# Side-chain swaps in a minibinder against prefoldin subunit beta

The target is prefoldin subunit beta from the DPANN group.

Target sequence: MGQKIQQLQSMQQNLQNIVMHKQQVESQLIELNSALKEIFTTAQAYKIVGKIMIASSKDQLQQELEDQREVANIRLKSILKQEESFKHSIEDLQQEVVKELQEEKNEQ

Starting binder sequence: SADLEASVRAVRELYRAGREPTVAAFDPSLPGLIRLNGVALVPEGAPPYPDVDLRTGRVPTRDPELRRFMRELAVALRRVLAEDAAQ

Co-folded model of the target and the binder:
């Protein structure tokens, strides 16, 4: 009983980490979509490297941002599968804990 | 530092490709700059950001660490570009 409760707490903490990672990728996608929208009306576009900004072609930056968006979408799909799988595992373990508590009551 | 090495490498690669780079200081305290996912955008109507003088490291900023960084960048660039020209 106590080991399953500790396992459940550990799985819930791991789920929180997965959700944080999902939120980071979702935030990246929002920024990428905003940059791709803004680049058409921008007077000057730069690529940030370290502490400098390098003036860059809008077409080249657009292609780089589109490539990053594709990668981020693939990462998000993978994270969503991980999140769903972990939620199901947590639900299954919660049901086991409830059943074992009922069995302990019946044996007393 | 890692920032100096990345900056030197990026500028050196542009010179090697036959491009004359136009470089500004990334100073997030300055107004009118939209920063999105590693890209900085200056909208229409905003004042242009002034170039860093890559030979001297001069840059119009009040940030003393950024001024020092740009001077170190200029020194490092002079060295690596001289090495490239000698080959």
């Amino acid at each position: 009983m106590g080991q399953k409760i500790q396992q459940l707490q550990s799985m819930q903490q791991n789920l929180q980490n997965i959700v944080m990672h999902k939120q980071q990728v979702e935030s990246q996608l929002i920024e990428l979509n905003s940059a791709l929208k803004e680049i058409f009306t921008t007077a000057q576009a730069y690529k940030i490297v370290g502490k400098i900004m390098i003036a860059s072609s809008k077409d080249q930056l657009q292609q780089e941002l589109e490539d990053q968006r594709e990668v981020a979408n693939i990462r998000l799909k993978s994270i969503l599968k991980q999140e769903e799988s972990f939620k199901h595992s947590i639900e299954d373990l919660q049901q086991e804990v409830v059943k074992e508590l009922q069995e302990e009551k019946n044996e007393q | 530092s890692a920032d100096l090495e990345a900056s030197v490498r990026a500028v050196r690669e542009l010179y090697r490709a036959g491009r004359e780079p136009t470089v500004a200081a990334f100073d997030p305290s300055l107004p009118g700059l939209i920063r999105l996912n590693g890209v900085a955008l200056v909208p229409e109507g905003a004042p242009p950001y002034p170039d860093v003088d890559l030979r001297t490291g001069r840059v119009p900023t009040r940030d003393p660490e950024l001024r020092r960084f740009m001077r170190e960048l200029a020194v490092a660039l002079r060295r690596v570009l001289a090495e490239d020209a000698a080959q």

All structures, and all judgments of whether a swap strengthens, weakens or preserves binding, are computed rather than measured.

## F26Y and A40G

Q: The binder's loop residue Phe26 lies against target Ile48, Lys51, Ile52 and Met53, while its strand residue Ala40 touches Ile48 and pairs with the Tyr46 backbone. What do F26Y and A40G do?

A: Predicted binding holds steady, so the starting design remains the current lead. Tyr26 keeps the same partners. Gly40 loses Ile48 but retains the backbone hydrogen bond, which may matter more than the methyl group.

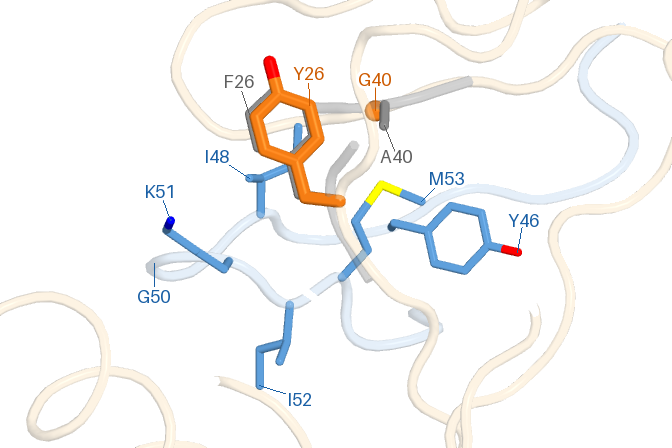
F26Y and A40G near target Tyr46, Ile48 and Met53, with old side chains gray, new ones orange and target residues blue. The close-ups each come from a single predicted structure, whose polar contacts are dashed; the text follows the consensus of the predictions, so the two can differ.

## R35G and L41I

Q: Binder Arg35, in a loop, touches target Ile48, and Leu41, on the second strand, meets target Glu38, Thr42 and Ala45. How does a mutant with R35G and L41I fare?

A: Affinity is expected to stay similar, and neither swap is kept. Gly35 has no lasting contact, while Ile41 reaches target Ala35, Glu38, Ile39 and Thr42. One branched hydrophobic residue appears able to replace another here.

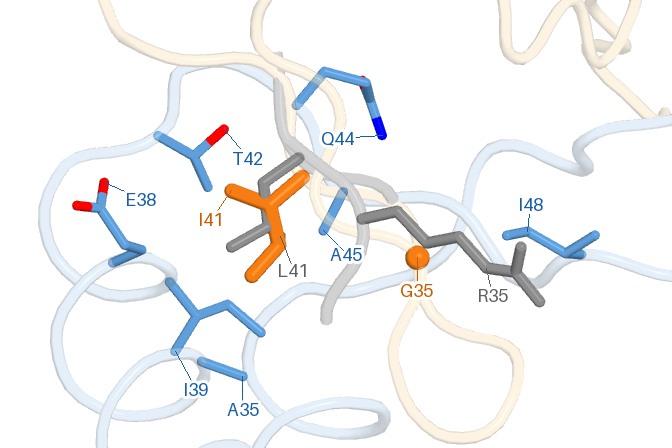
L41I and R35G with target Ala35, Glu38, Ile39, Thr42 and Ile48.

## I34R and N37A

Q: In the same binder loop, Ile34 has no stable partner, while Asn37 touches target Glu31 and Leu32 and hydrogen-bonds to Glu31 and Gln68. What follows from I34R and N37A?

A: The pair is predicted to boost binding and enters the current lead. Arg34 forms a salt bridge with target Glu38, and Ala37 gives up only the Gln68 bond. The new link to the target helix plausibly outweighs that loss, though neither swap is tested alone.

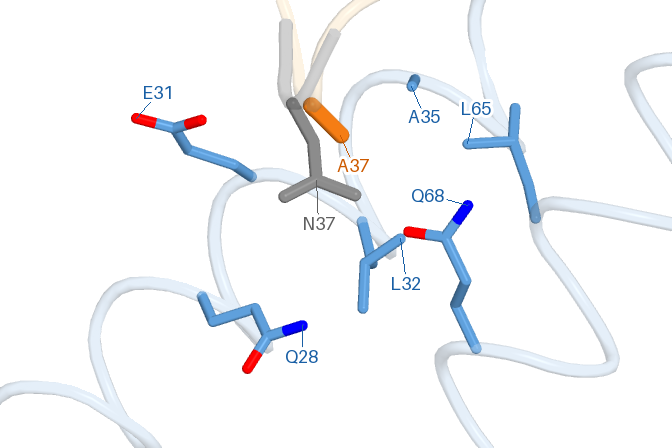
N37A beside target Glu31, Leu32 and Gln68.

## A40I and F69Q

Q: Binder Ala40 sits against target Ile48, and Phe69, in the second helix, against target Lys51. Do A40I and F69Q change anything?

A: The modelled interaction is about as strong as before, so the current lead stands. Ile40 spreads over target Tyr46, Ile48 and Met53, and Gln69 still meets Lys51. Binder Val39 loses target Leu65, which may offset the added packing.

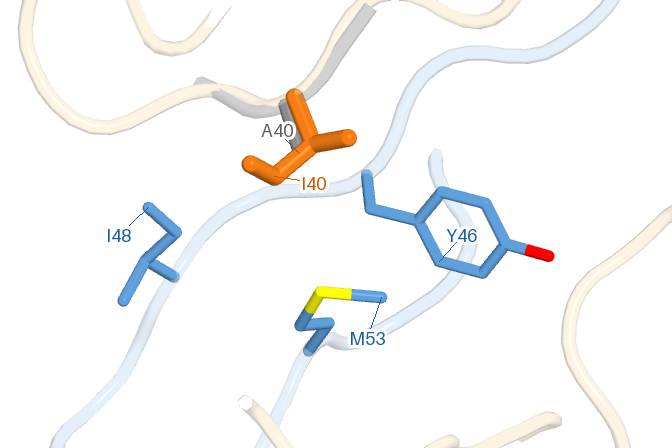
A40I with target Tyr46, Ile48 and Met53.

## D3W and A25P

Q: Asp3, in the binder's first helix, contacts target Gly50 and Lys51. Ala25, on its first strand, only grazes target Lys51 and Met53. What is the effect of D3W with A25P?

A: These swaps are expected to enhance affinity, and both are carried forward. Trp3 meets the same target turn, and Pro25 brushes Lys51, Ile52 and Met53. The contacts offer little explanation, but the indole may cover the turn better, or proline may stiffen the strand.

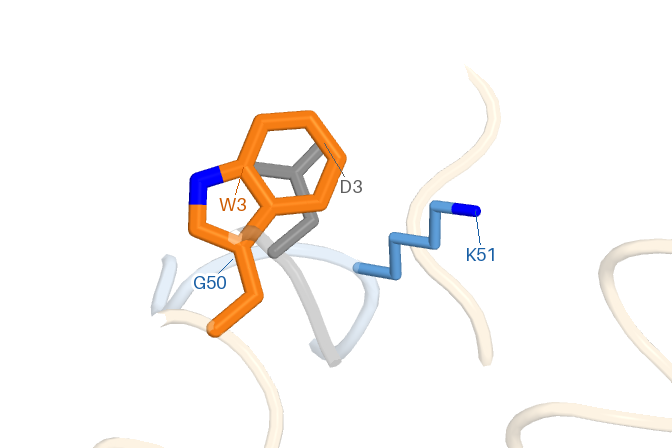
D3W next to target Gly50 and Lys51.

## S7Y and G38R

Q: Ser7, in the binder's first helix, touches target Ile52, and Gly38, on its second strand, pairs with the backbone of target Ile48. What happens with S7Y and G38R?

A: The modelled interaction gets much weaker, and the mutant is dropped. It cannot be placed reliably on the target, so its contacts are unknown. Either larger side chain could crowd the interface, with Arg38 perhaps obstructing strand pairing.

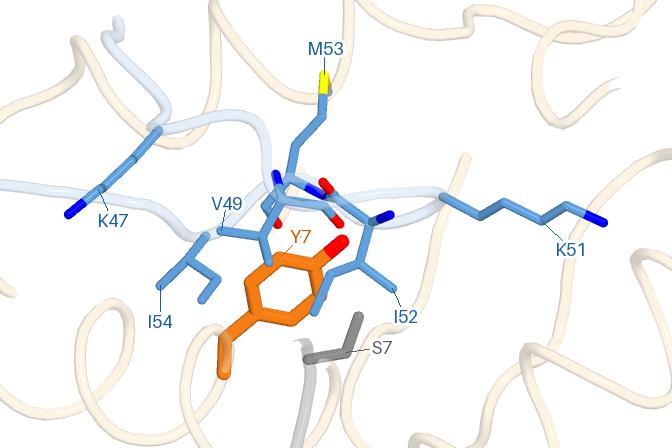
S7Y, overlaid on the earlier design's pose, near target Val49, Lys51 and Ile52.

## G38M and L41T

Q: On the binder's second strand, Gly38 hydrogen-bonds to target Ile48, and Leu41 rests on target Glu38, Thr42 and Ala45. Where do G38M and L41T leave the design?

A: They are predicted to diminish binding sharply, and the current lead is unchanged. No dependable pose emerges. Methionine may not fit where glycine does, and threonine may be too short and polar to replace leucine.

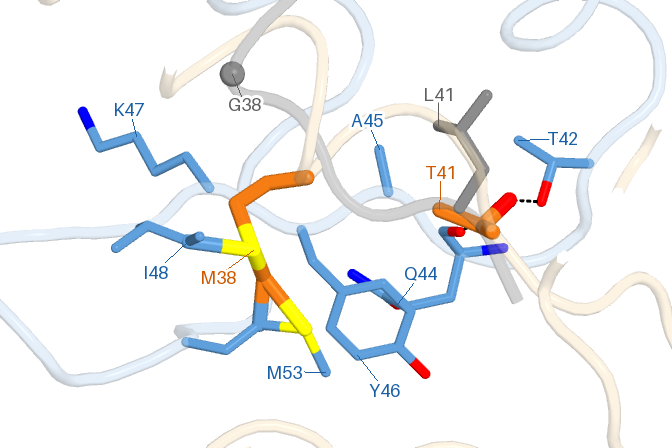
L41T and G38M with target Thr42, Ala45, Tyr46 and Ile48.

## S7M and L41N

Q: Binder Ser7 contacts target Ile52, and binder Leu41 contacts target Glu38, Thr42 and Ala45. How do S7M and L41N compare with the current lead?

A: Together they are expected to reduce affinity and are set aside. Met7 extends across target Val49 to Ile52, but Asn41 holds only Thr42. Lost hydrophobic packing at position 41 probably costs more than methionine adds.

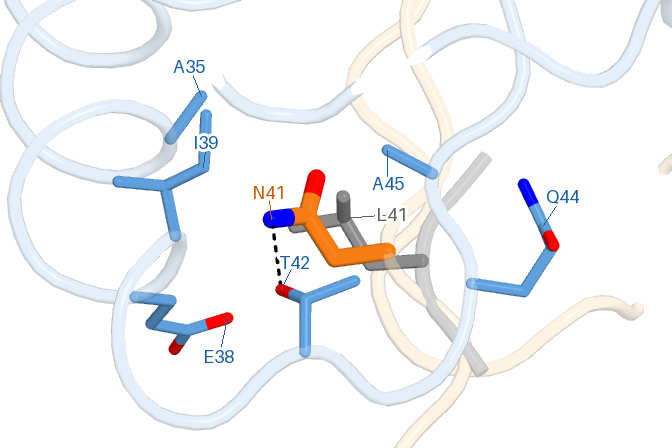
L41N among target Glu38, Ile39, Thr42 and Ala45.

## V11N and G38Y

Q: Val11, in the binder's first helix, lightly brushes target Ile52 and Ile54, while binder Gly38 pairs with target Ile48. What comes of V11N and G38Y?

A: Predicted binding falls steeply, so neither swap stays, and there is no trustworthy pose to inspect. Arginine, methionine and tyrosine at position 38 all accompany this result, suggesting a need for glycine, although each comes with a second swap.

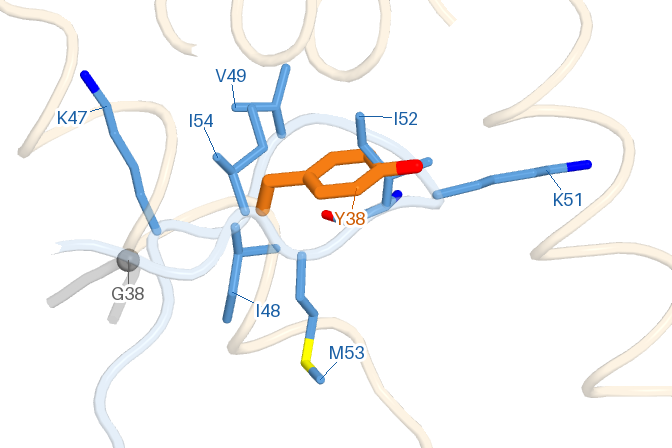
G38Y, superimposed on the earlier design's pose, near target Lys47, Ile48 and Val49.

## A37M and V39M

Q: The binder's loop residue Ala37 touches target Glu31 and Leu32, and its strand residue Val39 touches target Leu61 and Leu65. What do A37M and V39M bring?

A: The modelled interaction gets weaker, and the current lead is retained. Both methionines keep those neighbours, and Met37 adds Leu65 but loses a backbone hydrogen bond to Glu31. Long, flexible side chains may sit less comfortably against these target helices than compact ones.

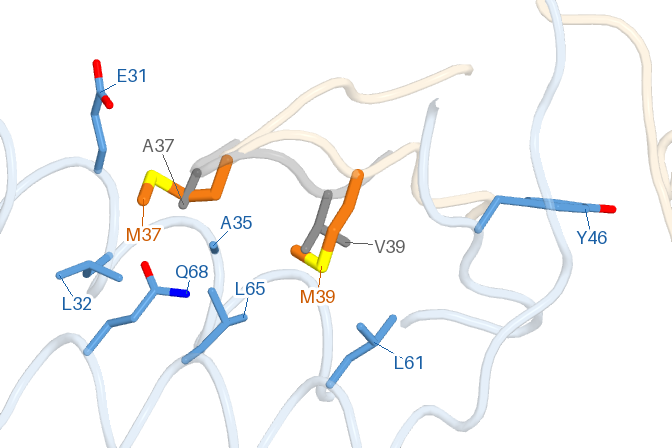
A37M and V39M with target Glu31, Leu32, Leu61 and Leu65.

## E65R and F69Y

Q: In the binder's second helix, Glu65 makes no persistent contact and Phe69 leans on target Lys51. How does binding respond to E65R and F69Y?

A: It is predicted to stay much the same, and the swaps are not adopted. Arg65 finds no regular partner, while Tyr69 still meets Lys51, presumably because either ring can lie along the lysine's carbon chain.

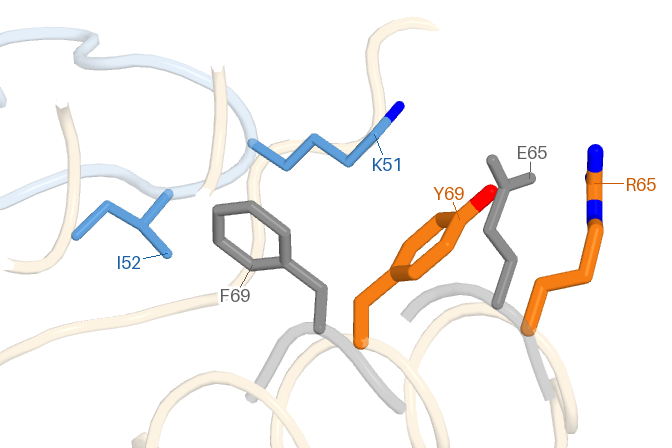
F69Y and E65R near target Lys51 and Ile52.

## P25D and F69L

Q: Binder Pro25 skims target Lys51, Ile52 and Met53, and binder Phe69 contacts Lys51. What is the outcome of P25D with F69L?

A: The pair is expected to reduce affinity greatly and is discarded. The mutant's placement is too uncertain to assign contacts. Aspartate may loosen the first strand or put a charge beside hydrophobic residues, but a contribution from Leu69 cannot be excluded.

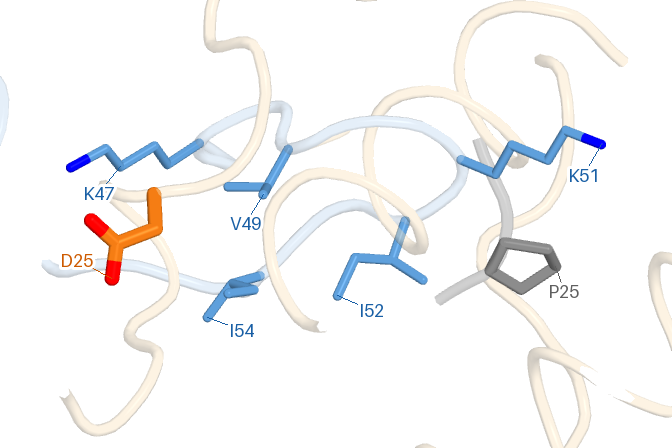
P25D, laid onto the earlier design's pose, with target Val49, Lys51 and Ile52.

## F26I and V39F

Q: Binder Phe26 covers target Ile48, Lys51, Ile52 and Met53 and shares a backbone hydrogen bond with Lys51. Binder Val39 meets target Leu61 and Leu65. What do F26I and V39F do?

A: This mutant is predicted to diminish binding and goes no further. Ile26 loses both Ile48 and the backbone bond. Phe39 adds target Lys47 and Glu64, but nearby binder Ala37 and Leu41 each lose some packing. Position 26 may need its ring, and bulk at 39 may displace its neighbours.

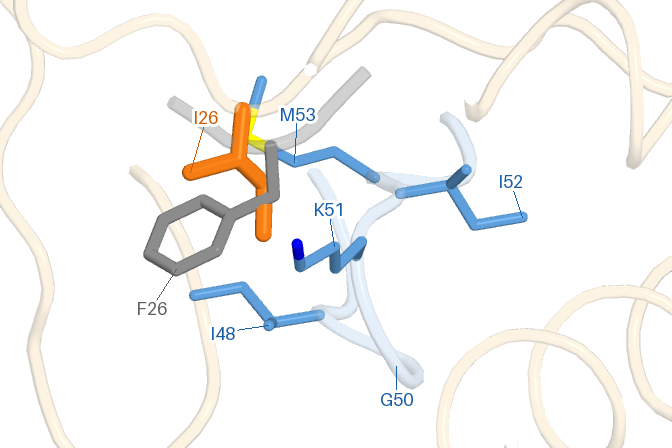
F26I against target Ile48, Lys51, Ile52 and Met53.

## A40V and M70E

Q: Binder Ala40 touches target Ile48, and Met70, in the second helix, touches target Ile52. How does the design fare with A40V and M70E?

A: Expected affinity drops, leaving the current lead in place. Val40 contacts target Tyr46, Ile48 and Met53, while Glu70 lets go of Ile52. Since isoleucine at 40 makes the same contacts in a neutral mutant, the charge at 70 is the likelier cause.

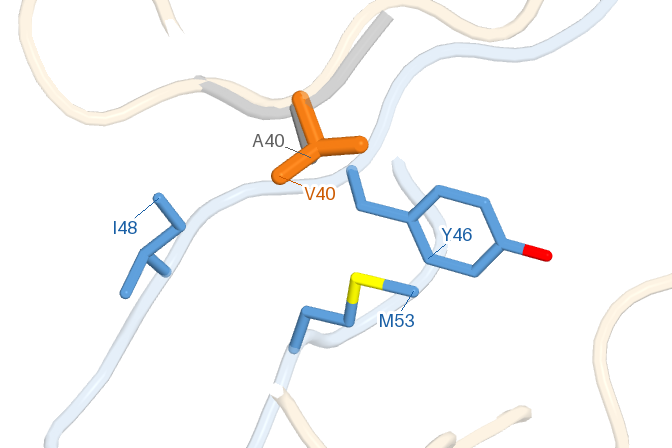
A40V beside target Tyr46, Ile48 and Met53.

## R19I and R34F

Q: In the binder's loops, Arg19 scarcely reaches target Gln60, and Arg34 forms a salt bridge with target Glu38. What results from R19I and R34F?

A: The modelled interaction gets much stronger, and this mutant becomes the current lead. Phe34 lies along target Glu31, Ser34, Ala35 and Glu38, and the backbone of binder Arg35 gains a hydrogen bond to Glu31. Ile19 has no stable contact, so the ring is the more plausible contributor, though it is not tested alone. Even a helix bearing charged residues offers carbon surface for a ring to cover.

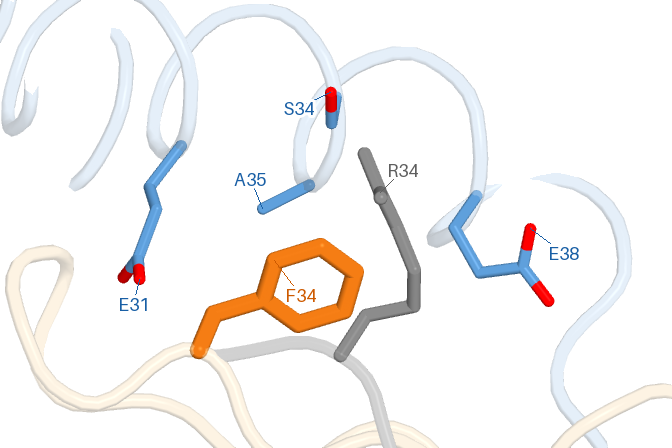
R34F, with the old binder laid onto the new pose, by target Glu31, Ser34, Ala35 and Glu38.

## A10L and F34N

Q: Ala10, in the binder's first helix, touches target Val49, while binder Phe34 spans the target helix from Glu31 to Glu38. What happens with A10L and F34N?

A: They are predicted to diminish binding severely and are not kept. Leu10 adds target Ile54, but Asn34 offers only a hydrogen bond to Glu38, and binder Arg35 and Leu36 lose their backbone bonds to Glu31. The ring may therefore help seat the whole loop.

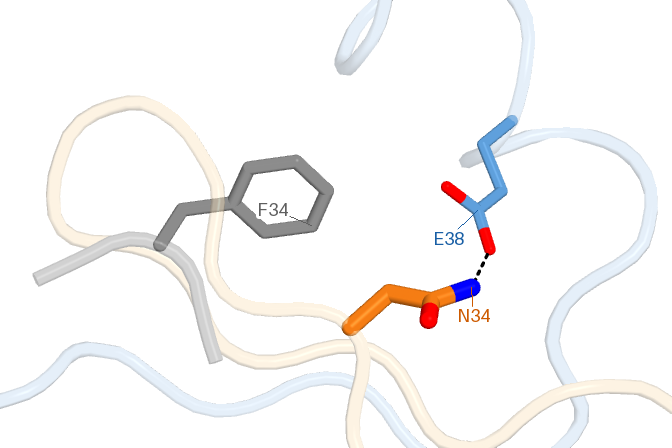
F34N and target Glu38, with the old binder overlaid on the new pose.

## F34Y and L41H

Q: Binder Phe34 rests on target Glu31, Ser34, Ala35 and Glu38, and binder Leu41 now meets target Ala35, Glu38, Ile39, Thr42 and Ala45. What is the effect of F34Y with L41H?

A: The swaps are expected to reduce affinity by a wide margin, so the current lead holds. Both new residues hydrogen-bond to Glu38, but Tyr34 loses Glu31, and His41 loses Ala35, Ile39 and Ala45. Polar bonds seem a poor exchange for hydrophobic coverage here.

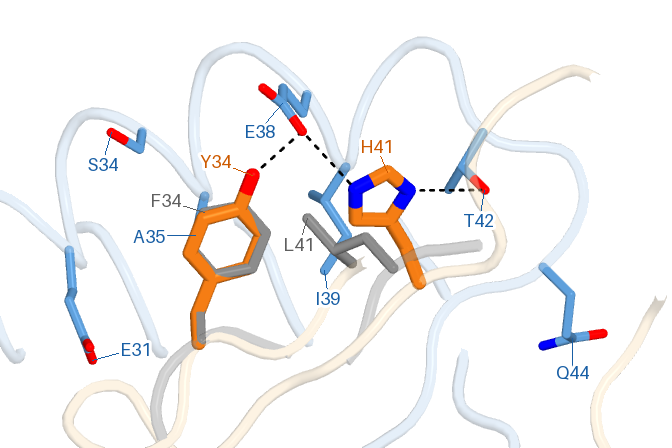
L41H and F34Y along target Glu31, Ala35, Glu38, Ile39 and Thr42.

## Y49D and M70L

Q: The binder's loop residue Tyr49 lies on target Tyr46 and Met53, and binder Met70 on target Ile52. How do Y49D and M70L play out?

A: The modelled interaction gets weaker, and neither swap is retained. Asp49 leaves Tyr46 and only grazes Met53, while Leu70 hardly reaches Ile52. Both are shorter than the residues they replace, which probably exposes part of the target's hydrophobic strands.

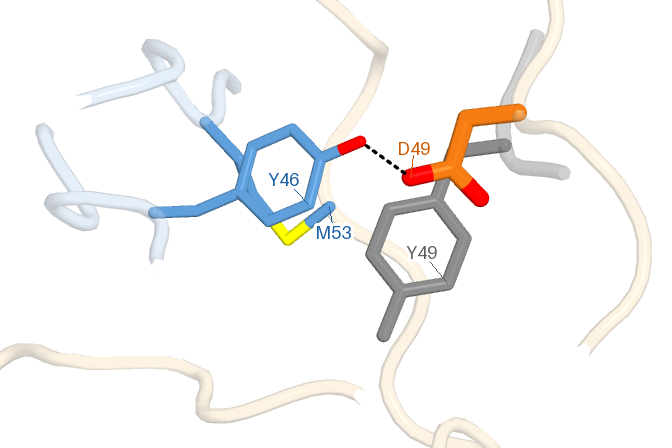
Y49D near target Tyr46 and Met53, with the old binder superimposed on the new pose.

## The best design and what the target wants

The best design is the R19I and R34F mutant, which carries D3W, R19I, A25P, I34F and N37A relative to the start and is predicted to bind far more strongly.

Final sequence: SAWLEASVRAVRELYRAGIEPTVAPFDPSLPGLFRLAGVALVPEGAPPYPDVDLRTGRVPTRDPELRRFMRELAVALRRVLAEDAAQ

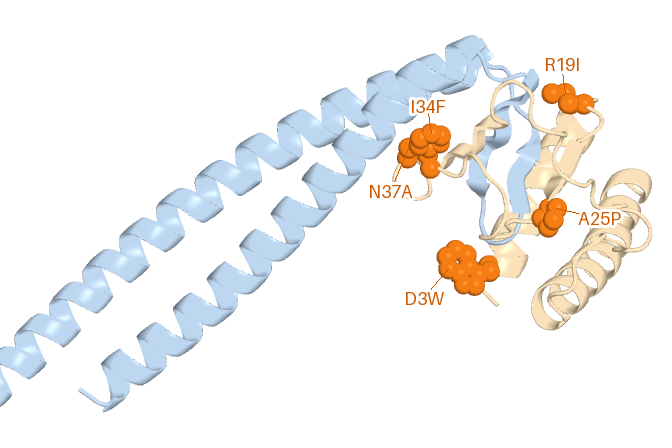
The whole final complex, with the target pale blue, the binder pale orange and side chains that differ from the start as orange spheres.

The predictions favor a binder that pairs its backbone with both target strands. Binder Thr22, Ala24 and Phe26 bond to target Ala55, Met53 and Lys51, while binder Gly38, Ala40 and Val42 bond to target Ile48, Tyr46 and Gln44. Glycine appears safest at binder position 38, whereas position 40 seems to accept a range of sizes.

Against the target helices, they favor phenylalanine at binder position 34, leucine or isoleucine at 41, and compact residues at 37 and 39. Around the target strands and their turn, they favor aromatic rings at binder positions 26 and 49, methionine at 70, and Trp3 together with Pro25.

They argue against large side chains at binder position 38, polar replacements for Phe34 or Leu41, and acidic residues at 25, 49 or 70. Because every mutant combines swaps, these single-position preferences remain inferences.